# Side-chain swaps in a minibinder for phosphoglycerate mutase

The target is a phosphoglycerate mutase from Pseudomonadota bacteria. The site of interest lies mostly toward its C-terminus, where helices and loops sit beside strands.

Target sequence: MKTLYLIRHAQSHANAGGAPLPDRELPLSDIGRRQAAELVARLPESKHSELRPQENSAPPHGKPSSRSVFVSQMRRTRETAAPYCRHYGIEPAELLCLNEFSYLPFDLIAKLSPSERRPIAQAYWQCGDVDERVGQGADSFADFDARPEAFLQQWHQLPDGSLLFGHGIWIALLAWKLLGFQVASPADMAAFRAFQTALPMPNTAVWTLSGSCREDLRLVFQSGPAAE

The 88-residue starting minibinder: SDDAVTISRNFNYADFGNFMRGRYEWRDDLQRELDAVGGGKNEALEILLEEVIEVEEDVIRIFIDYFERTLPDPDGVEEEVRRIARNA

Structure prediction before any mutation:
């Protein structure tokens, strides 16, 4: 039995309606920085990491001695983890399989307002071709799908109680796979998109993933940020 | 709410109903906002709310239609889910 914590990053500059930037470089908004600071109290405690080698004493009964932190390559996940990592003296590690679905190329996004982007995104999901790549640097859905799938093949290697700072569509696809579904047809794409928009996924959403094998994994929504 | 969202291989009709209740509650919140604005007092806001409500209803329909086709018990699934969501 192992428990992992999956956290959606705090509000980004793009979530706040800011000017477009390459997806990897999007910083947190001012609200997002506040959310990340407040998130520390909503996450499980860790033993403070020291600059010296770990003591040779065993951890207290029933508690882990320290926690591991993983982030995606996206700046917004590292910035969301930073207050927790500073508080406990933890160095986060990158886990590439946490990277979010990025299906619209930056060159396209940079030329458009949010209202102009919405119908393009809608058309993408309505077409539902898992192999379509809209342009240079964009994921196909099949490229993206391989990332939560790789996580499901490797999660046993992560320490119990690890915190994984990631993304909303990624967590939704993990949930979809745990239900026993796949995304292969246009009908699957439409259903997955509807499912993804229906999951509770506020910025700094905390989910727990617990189990012993893929078939007994339970993914449970724990909390979002306080109202207001 | 008191209903935590739980996702697992053993997902059942009650879990699905609780999941859908949140979508119906959000749709109903939007309808209440539309009713509060009604009477032509803010025509642009009325149009926007009507459009967003229609999108939410379409999302709900697509989701129910997919699960009705993929679950092993097709009888009454949509109506039972709608009944649970409306009564929450």
């Amino acid at each position: 039995m192992k428990t992992l914590y999956l956290i959606r990053h705090a509000q980004s500059h793009a979530n706040a309606g800011g000017a477009p930037l390459p997806d990897r470089e999007l910083p947190l908004s001012d609200i997002g920085r506040r959310q990340a600071a407040e998130l520390v109290a909503r996450l499980p405690e860790s033993k403070h990491s020291e600059l010296r080698p770990q003591e040779n004493s065993a951890p207290p009964h029933g508690k882990p001695s320290s926690r591991s932190v993983f982030v995606s390559q996206m700046r917004r996940t590292r910035e969301t983890a930073a207050p927790y990592c500073r508080h406990y003296g933890i160095e986060p590690a990158e886990l590439l399989c946490l990277n979010e679905f990025s299906y619209l190329p930056f060159d396209l996004i940079a030329k458009l307002s949010p209202s102009e982007r919405r119908p393009i995104a809608q058309a993408y999901w309505q077409c539902g071709d898992v192999d379509e790549r809209v342009g240079q640097g964009a994921d196909s859905f099949a490229d993206f799908d391989a990332r939560p799938e790789a996580f499901l093949q490797q999660w046993h290697q992560l320490p119990d109680g690890s915190l994984l700072f990631g993304h909303g569509i990624w967590i939704a696809l993990l949930a979809w796979k745990l239900l026993g579904f796949q995304v292969a047809s246009p009908a699957d794409m439409a259903a997955f998109r509807a499912f993804q928009t229906a999951l509770p996924m506020p910025n700094t959403a905390v989910w727990t993933l617990s189990g012993s094998c893929r078939e007994d994994l339970r993914l449970v929504f724990q909390s979002g940020p306080a109202a207001e | 709410s008191d209903d935590a969202v739980t996702i697992s291989r053993n997902f059942n009709y009650a879990d699905f109903g609780n999941f859908m209740r949140g979508r119906y509650e959000w749709r109903d919140d939007l309808q209440r906002e539309l009713d509060a604005v009604g009477g032509g007092k803010n025509e642009a806001l009325e149009i926007l709310l009507e459009e967003v409500i229609e999108v939410e209803e379409d999302v709900i329909r697509i989701f129910i239609d997919y699960f009705e086709r993929t679950l092993p018990d097709p009888d009454g699934v949509e109506e039972e889910v709608r009944r649970i969501a409306r009564n929450a």

Every structure and binding effect here is a model prediction, and experiments might show otherwise. Each variant carries swaps in the binder and is compared with the reference, the best design so far.

## R9D/F63I/Y66N

These swaps replace the binder's loop residue Arg9 and its helix 2 aromatics Phe63 and Tyr66. The starting design has no reliable pose, so their contacts are unknown. Predicted binding is diminished. The variant cannot be placed either, leaving the loss unexplained.

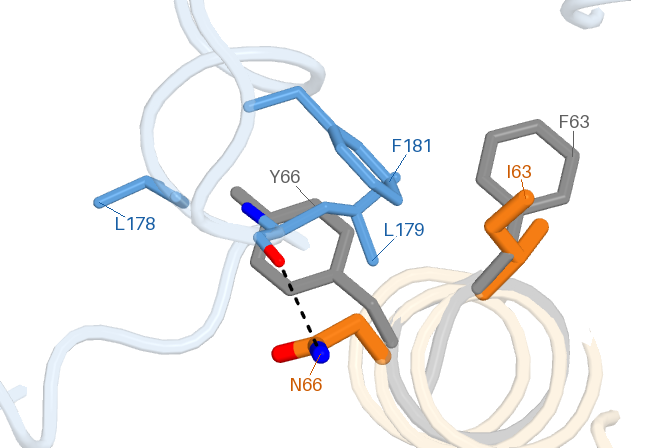
Y66N and F63I near target Leu178, Leu179 and Phe181, with old side chains gray, new ones orange and target residues blue. Throughout, dashed lines are the polar contacts of just the one model drawn; only those that persist from model to model count as bonds in the text.

## I62M/F67Y

Binder Ile62 and Phe67 sit in helix 2, with no assignable partners. The pair of swaps is modelled as affinity-reducing. One adds flexibility and the other a hydroxyl, but without a pose neither can be blamed.

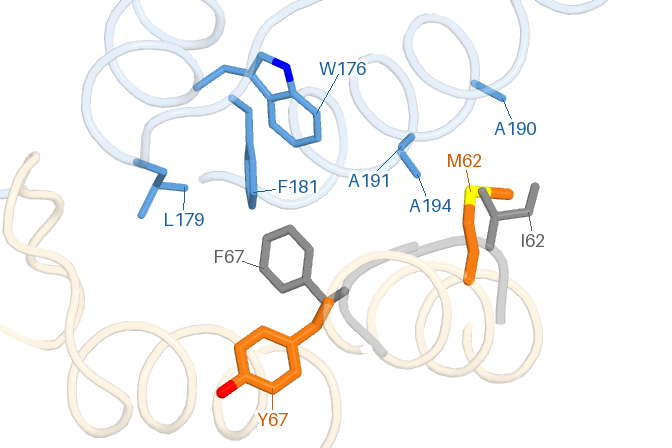
I62M and F67Y near target Trp176, Phe181 and Ala190.

## N10D/A44E

Acids replace binder Asn10, in a loop, and Ala44, in helix 2, whose contacts are also unknown. With these swaps, the binder is expected to bind better, and it becomes the reference. A pose emerges in which binder Asp10 forms a salt bridge with target Arg218, while Glu44 has no steady partner. The charge pair plausibly helps position the loop, though neither swap is tested alone.

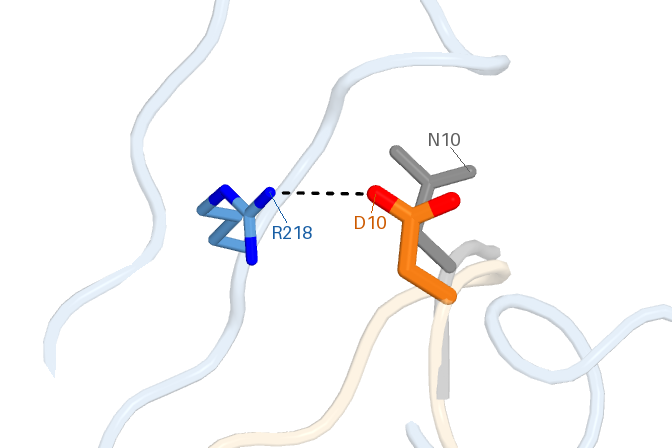
N10D beside target Arg218.

## R9P/F19N/F63H

Binder Arg9 grazes target Leu178 and Glu215. Phe19, in helix 1, rests on target Phe195, Ala198 and Leu199, and Phe63 also meets Phe195. I read the prediction as a large loss for binding. The pose becomes uncertain, perhaps because polar replacements suit this greasy patch poorly; proline may also constrain the loop.

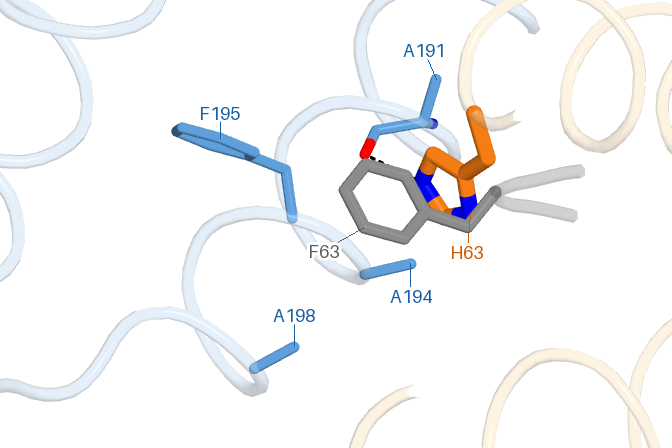
F63H near target Ala194, Phe195 and Ala198.

## N42D/D73N

Binder Asn42 and Asp73 lie in loops without lasting target contacts. With these swaps, the binder likely ranks alongside the reference in predicted binding, and neither is kept. The new residues also lack partners, which probably explains why relocating a charge matters so little.

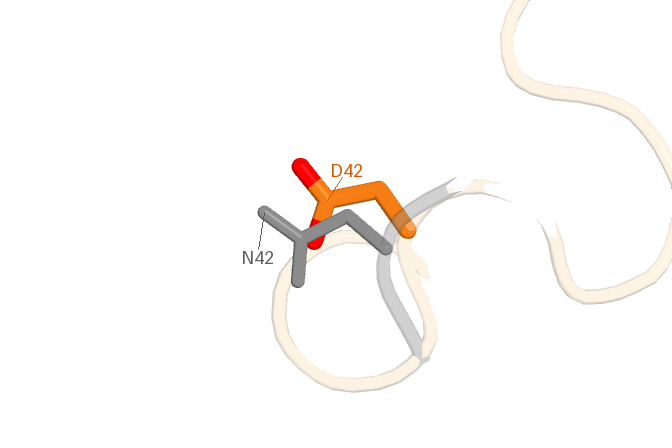
N42D, with no target residue close enough to draw.

## V5F/F19L/I62Y

Binder Val5 touches target Pro200 and Trp207 and shares a backbone hydrogen bond with Phe221. Binder Phe19 covers the target's Phe195 patch, and Ile62 meets target Ala190. Computed binding is diminished, and no dependable pose remains. The added rings may crowd their sites, or leucine may cover the patch less well.

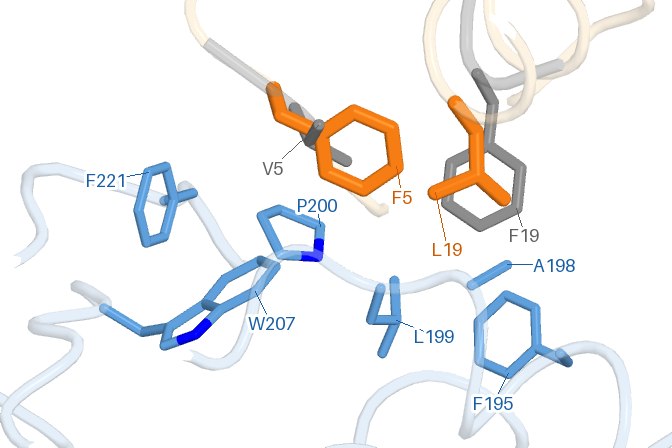
V5F and F19L near target Phe195, Pro200, Trp207 and Phe221.

## S8A/R9E/F19V

Binder Ser8 lies against target Arg218, Arg9 brushes target Glu215, and Phe19 sits on the Phe195 patch. This change is predicted to reduce affinity sharply. Placement is now unclear. Valine may be too short for the patch, and the new glutamate could repel Glu215.

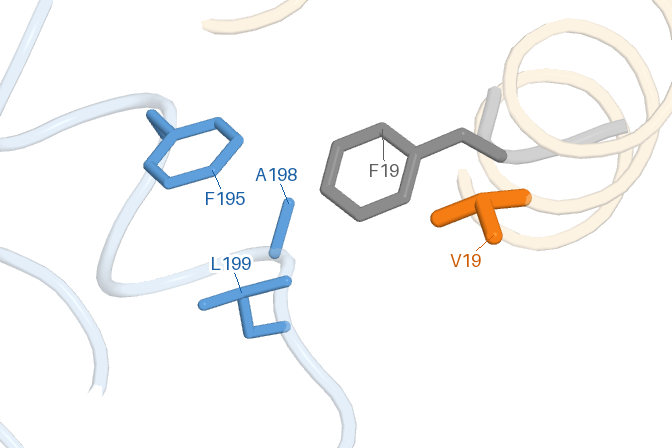
F19V with target Phe195, Ala198 and Leu199.

## A4I/Y66G

Binder Ala4 has no steady partner, whereas Tyr66 leans on target Trp176 and Ala191 and hydrogen-bonds to Asp188. If these swaps are made, the binder is expected to bind much worse. It has no settled pose. Glycine is the likelier culprit, since it both removes the ring and tends to destabilize helices.

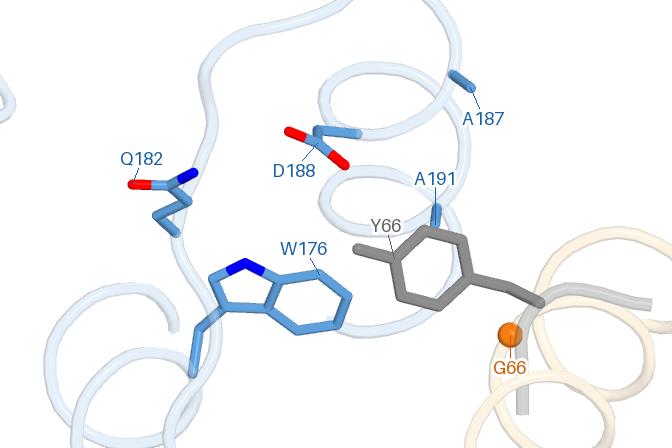
Y66G with target Trp176, Asp188 and Ala191.

## I7L/R23H

Binder Ile7 nestles against target Ala175, Leu179 and Phe195, its backbone bonded to that of Leu219. Binder Arg23, in helix 1, touches target Ala198 and hydrogen-bonds to the Thr197 backbone. As I see it, this is a predicted loss. With no trustworthy pose, this variant alone cannot separate leucine's altered branching from histidine's shorter reach.

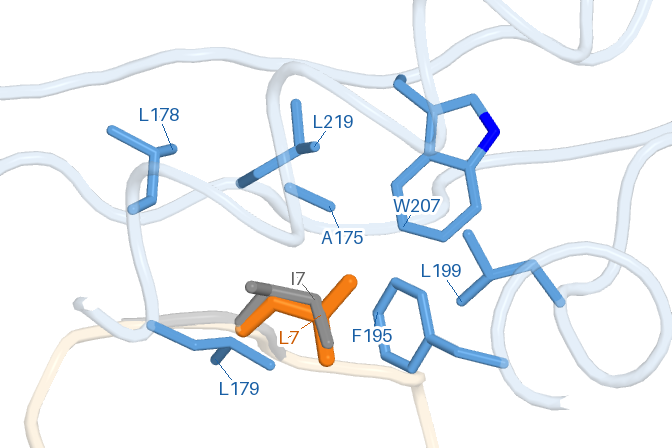
I7L among target Ala175, Leu179, Phe195 and Leu219.

## T6F/V59S/Y66M

Binder Thr6 meets target Val220, Val59 meets target Ala194, and Tyr66 contacts target Trp176, Asp188 and Ala191. The variant likely falls below the reference in modelled binding. Its position is unresolved, possibly because serine and methionine thin the packing face of helix 2.

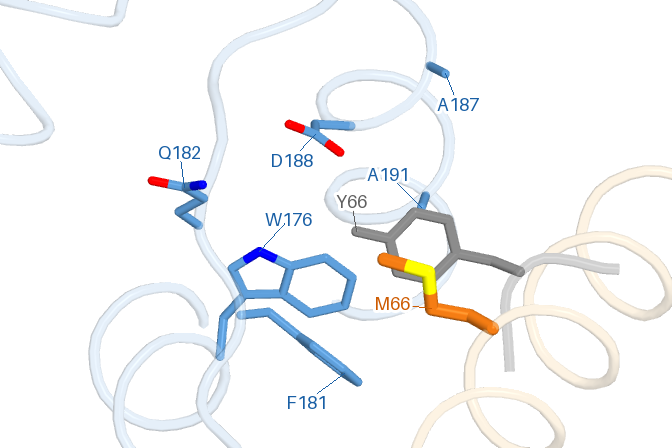
Y66M near target Trp176, Phe181 and Asp188.

## T6V/I7L

Binder Thr6 rests on target Val220, and Ile7 on target Ala175, Leu179 and Phe195. Predicted binding is preserved, and the reference stays. Val6 keeps the Val220 contact, while Leu7 touches target Leu179 and Trp207 and retains the backbone bond to Leu219. Binder Phe63 also reaches target Ala198.

Similar-sized side chains therefore seem acceptable here. That points toward histidine in the I7L/R23H loss, unless Val6 is compensating for Leu7.

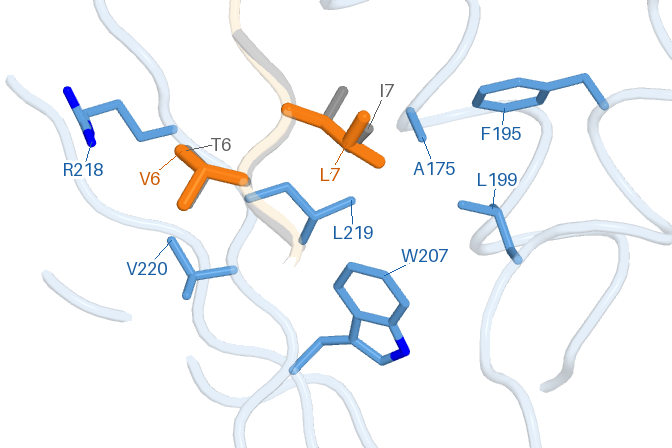
I7L and T6V near target Trp207, Leu219 and Val220.

## I7Y/R9I/Y66M

Binder Ile7 sits against target Ala175, Leu179 and Phe195, Arg9 skims target Leu178, and Tyr66 lies on target Trp176. The combination is modelled as strongly affinity-reducing, with no clear pose. Tyrosine may be too bulky at position 7, compounding the loss of the ring at 66.

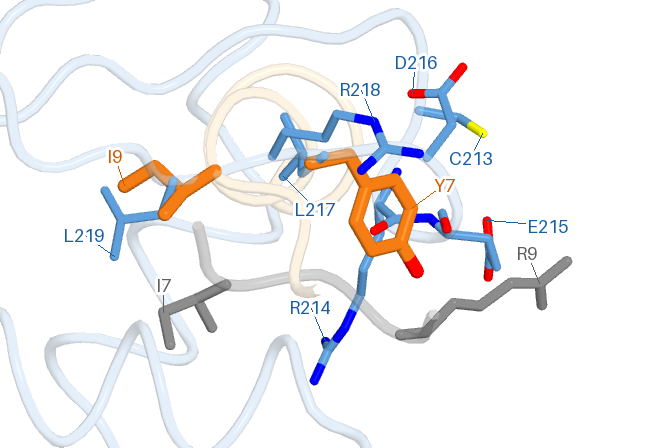
I7Y and R9I with target Glu215, Arg218 and Leu219.

## S8I/R9K/F19M

Binder Ser8 adjoins target Arg218, Arg9 lightly meets target Leu178 and Glu215, and Phe19 covers the Phe195 patch. Once swapped, the binder is expected to bind far worse. It cannot be reliably placed. Lysine keeps the charge, so suspicion falls more on bulk at 8 or the missing ring at 19.

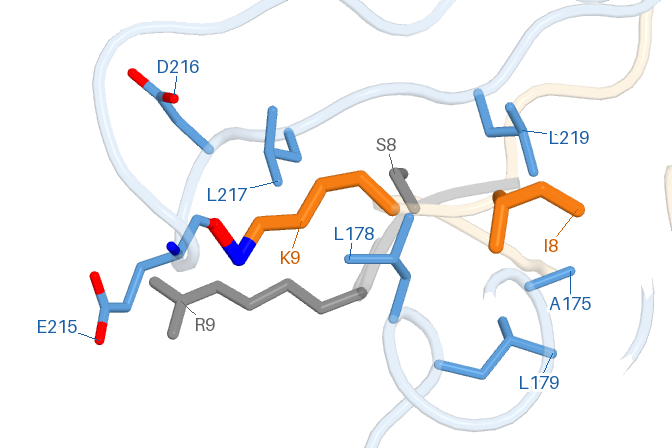
R9K and S8I near target Leu178, Glu215 and Leu217.

## S8I/F11M/F67M

Binder Ser8 touches target Arg218, loop residue Phe11 rests on target Leu179, and Phe67 lies against target Trp176 and Phe181. I take the computed result as a major loss. The pose is uncertain. Flexible methionines may replace flat rings poorly, although S8I is again a suspect.

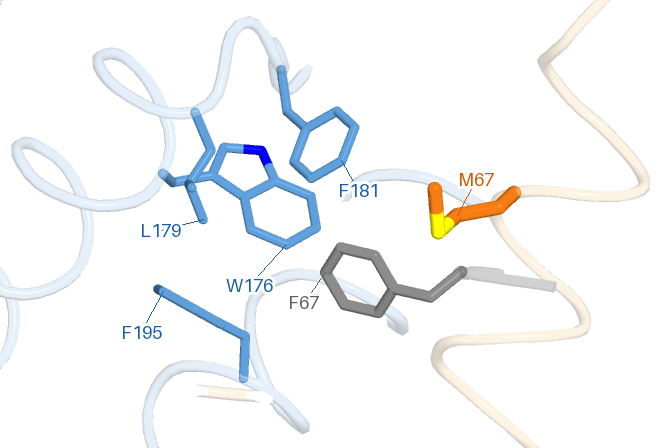
F67M near target Trp176, Leu179 and Phe181.

## D3N/F19Y

Binder Asp3 only grazes target Phe221, while Phe19 presses on target Phe195, Ala198 and Leu199. The variant likely ranks below the reference in predicted binding, and it lacks a convincing pose. Because Asp3 is peripheral, the patch may dislike even an added hydroxyl, though D3N could contribute.

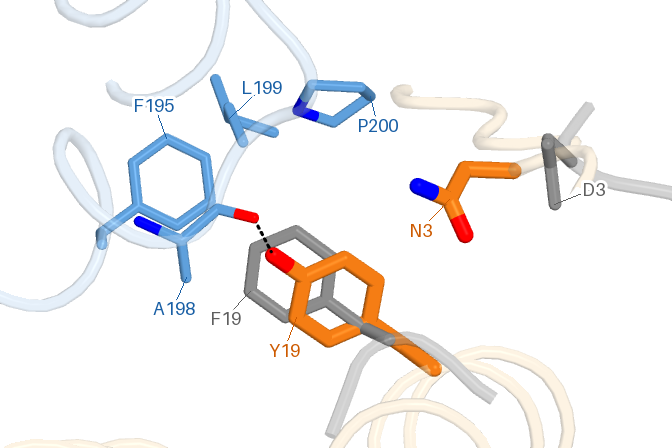
F19Y and D3N, with target Phe195, Ala198 and Leu199.

## I7V/S8D/Y66R

Binder Ile7, Ser8 and Tyr66 contact the target around Leu179, Arg218 and Trp176, respectively. Modelled binding is greatly diminished, and placement is unreliable. Aspartate might in principle pair with Arg218, but a smaller residue at 7 and a charge at 66 could cost hydrophobic packing.

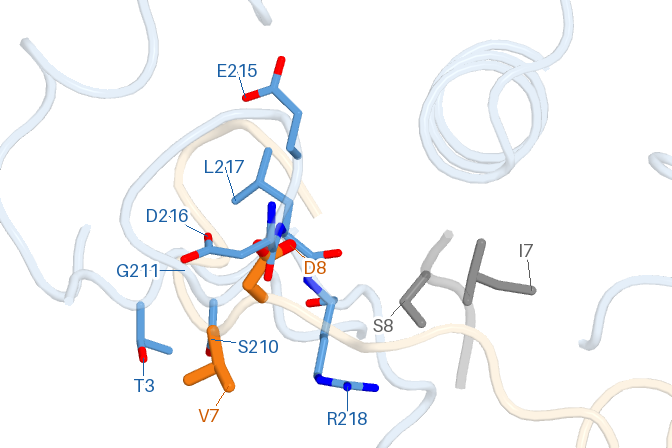
I7V and S8D with target Glu215, Asp216 and Arg218.

## F19D/F63Y/T70I

Binder Phe19 and Phe63 share target Phe195, and Thr70, in helix 2, meets target Phe181. These swaps are predicted to cut affinity severely. No firm pose survives. Burying aspartate on a nonpolar patch is costly, making F19D the leading suspect.

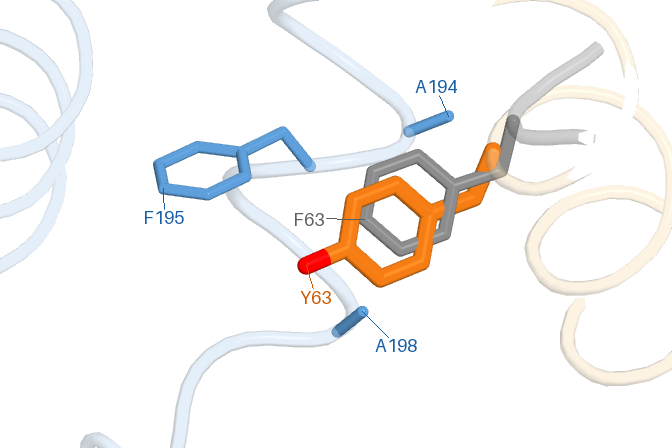
F63Y near target Ala194, Phe195 and Ala198.

## R23Y/V37I/N42D

Binder Arg23 hydrogen-bonds to the target's Thr197 backbone and touches Ala198. Binder Val37, in helix 1, and Asn42 have no steady partners. With these swaps, the binder is expected to bind far better, and it becomes the reference.

Tyr23 keeps the Ala198 contact without the hydrogen bond, and Ile37 and Asp42 make no lasting contact. The binder shifts, bringing its Trp26 onto target Pro200 and Met201 and its Glu43 onto target Pro114. Binder Val5, Val59 and Ile62 leave target Pro200, Ala194 and Ala190, respectively.

Tyrosine's broad ring may favor this seating in a way that histidine's smaller one does not. N42D also appears in a neutral variant, but no swap is isolated, so the credit remains shared.

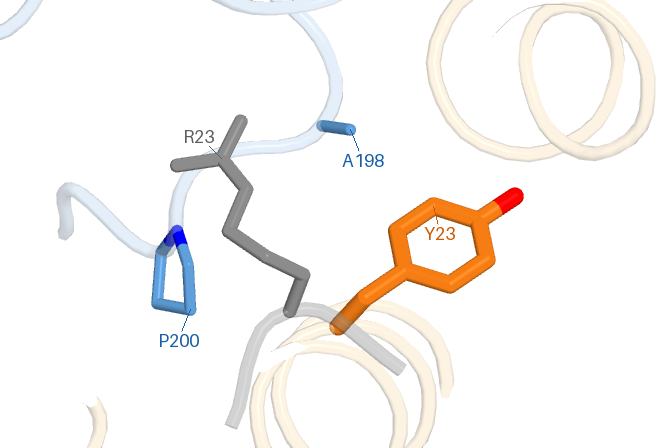
R23Y near target Ala198 and Pro200.

## The design carrying N10D/R23Y/V37I/N42D/A44E

This last reference is the best design overall, with a confidently modelled interface and far better predicted binding than the start.

Final sequence: SDDAVTISRDFNYADFGNFMRGYYEWRDDLQRELDAIGGGKDEELEILLEEVIEVEEDVIRIFIDYFERTLPDPDGVEEEVRRIARNA

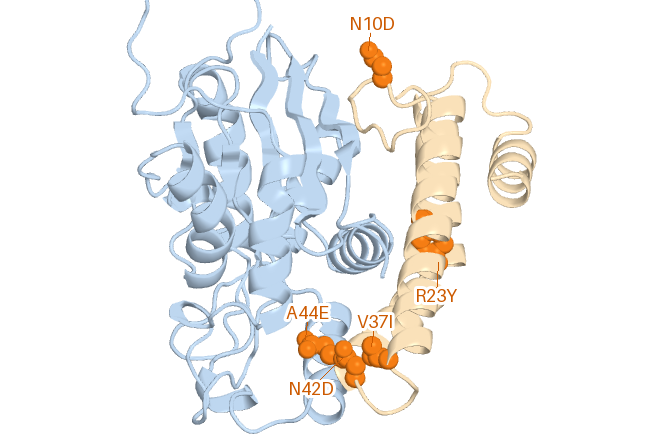
The whole final complex, with the target pale blue, the binder pale orange and side chains that differ from the start as orange spheres.

## What this target wants

The predictions favor a binder loop lying along the target's strand, with binder Val5 and Ile7 making backbone hydrogen bonds to target Phe221 and Leu219. Medium aliphatic side chains suit these positions, with threonine or valine at 6, a small serine at 8, and Phe11 against target Leu179.

They also favor hydrophobic cover for the target's helices and neighboring loops. Binder Phe19 and Phe63 meet target Phe195, Tyr23 and Val59 meet target Ala198, Trp26 spans target Pro200 to Pro202, and Ile62 and Tyr66 meet target Phe181.

Acids suit the region around target Arg118, which forms salt bridges with binder Glu50, Glu51 and Glu54, though no swap tests them. Binder Glu44 now touches target Pro114, while Asp10's earlier bridge is absent from the final contacts.

The predictions disfavor variants that put rings at binder positions 5 to 7, replace Ser8, or give up Phe19, Phe63 or Tyr66. These warnings all come from combined swaps. The most often repeated is to keep phenylalanine at 19, since every variant replacing it is predicted to bind worse.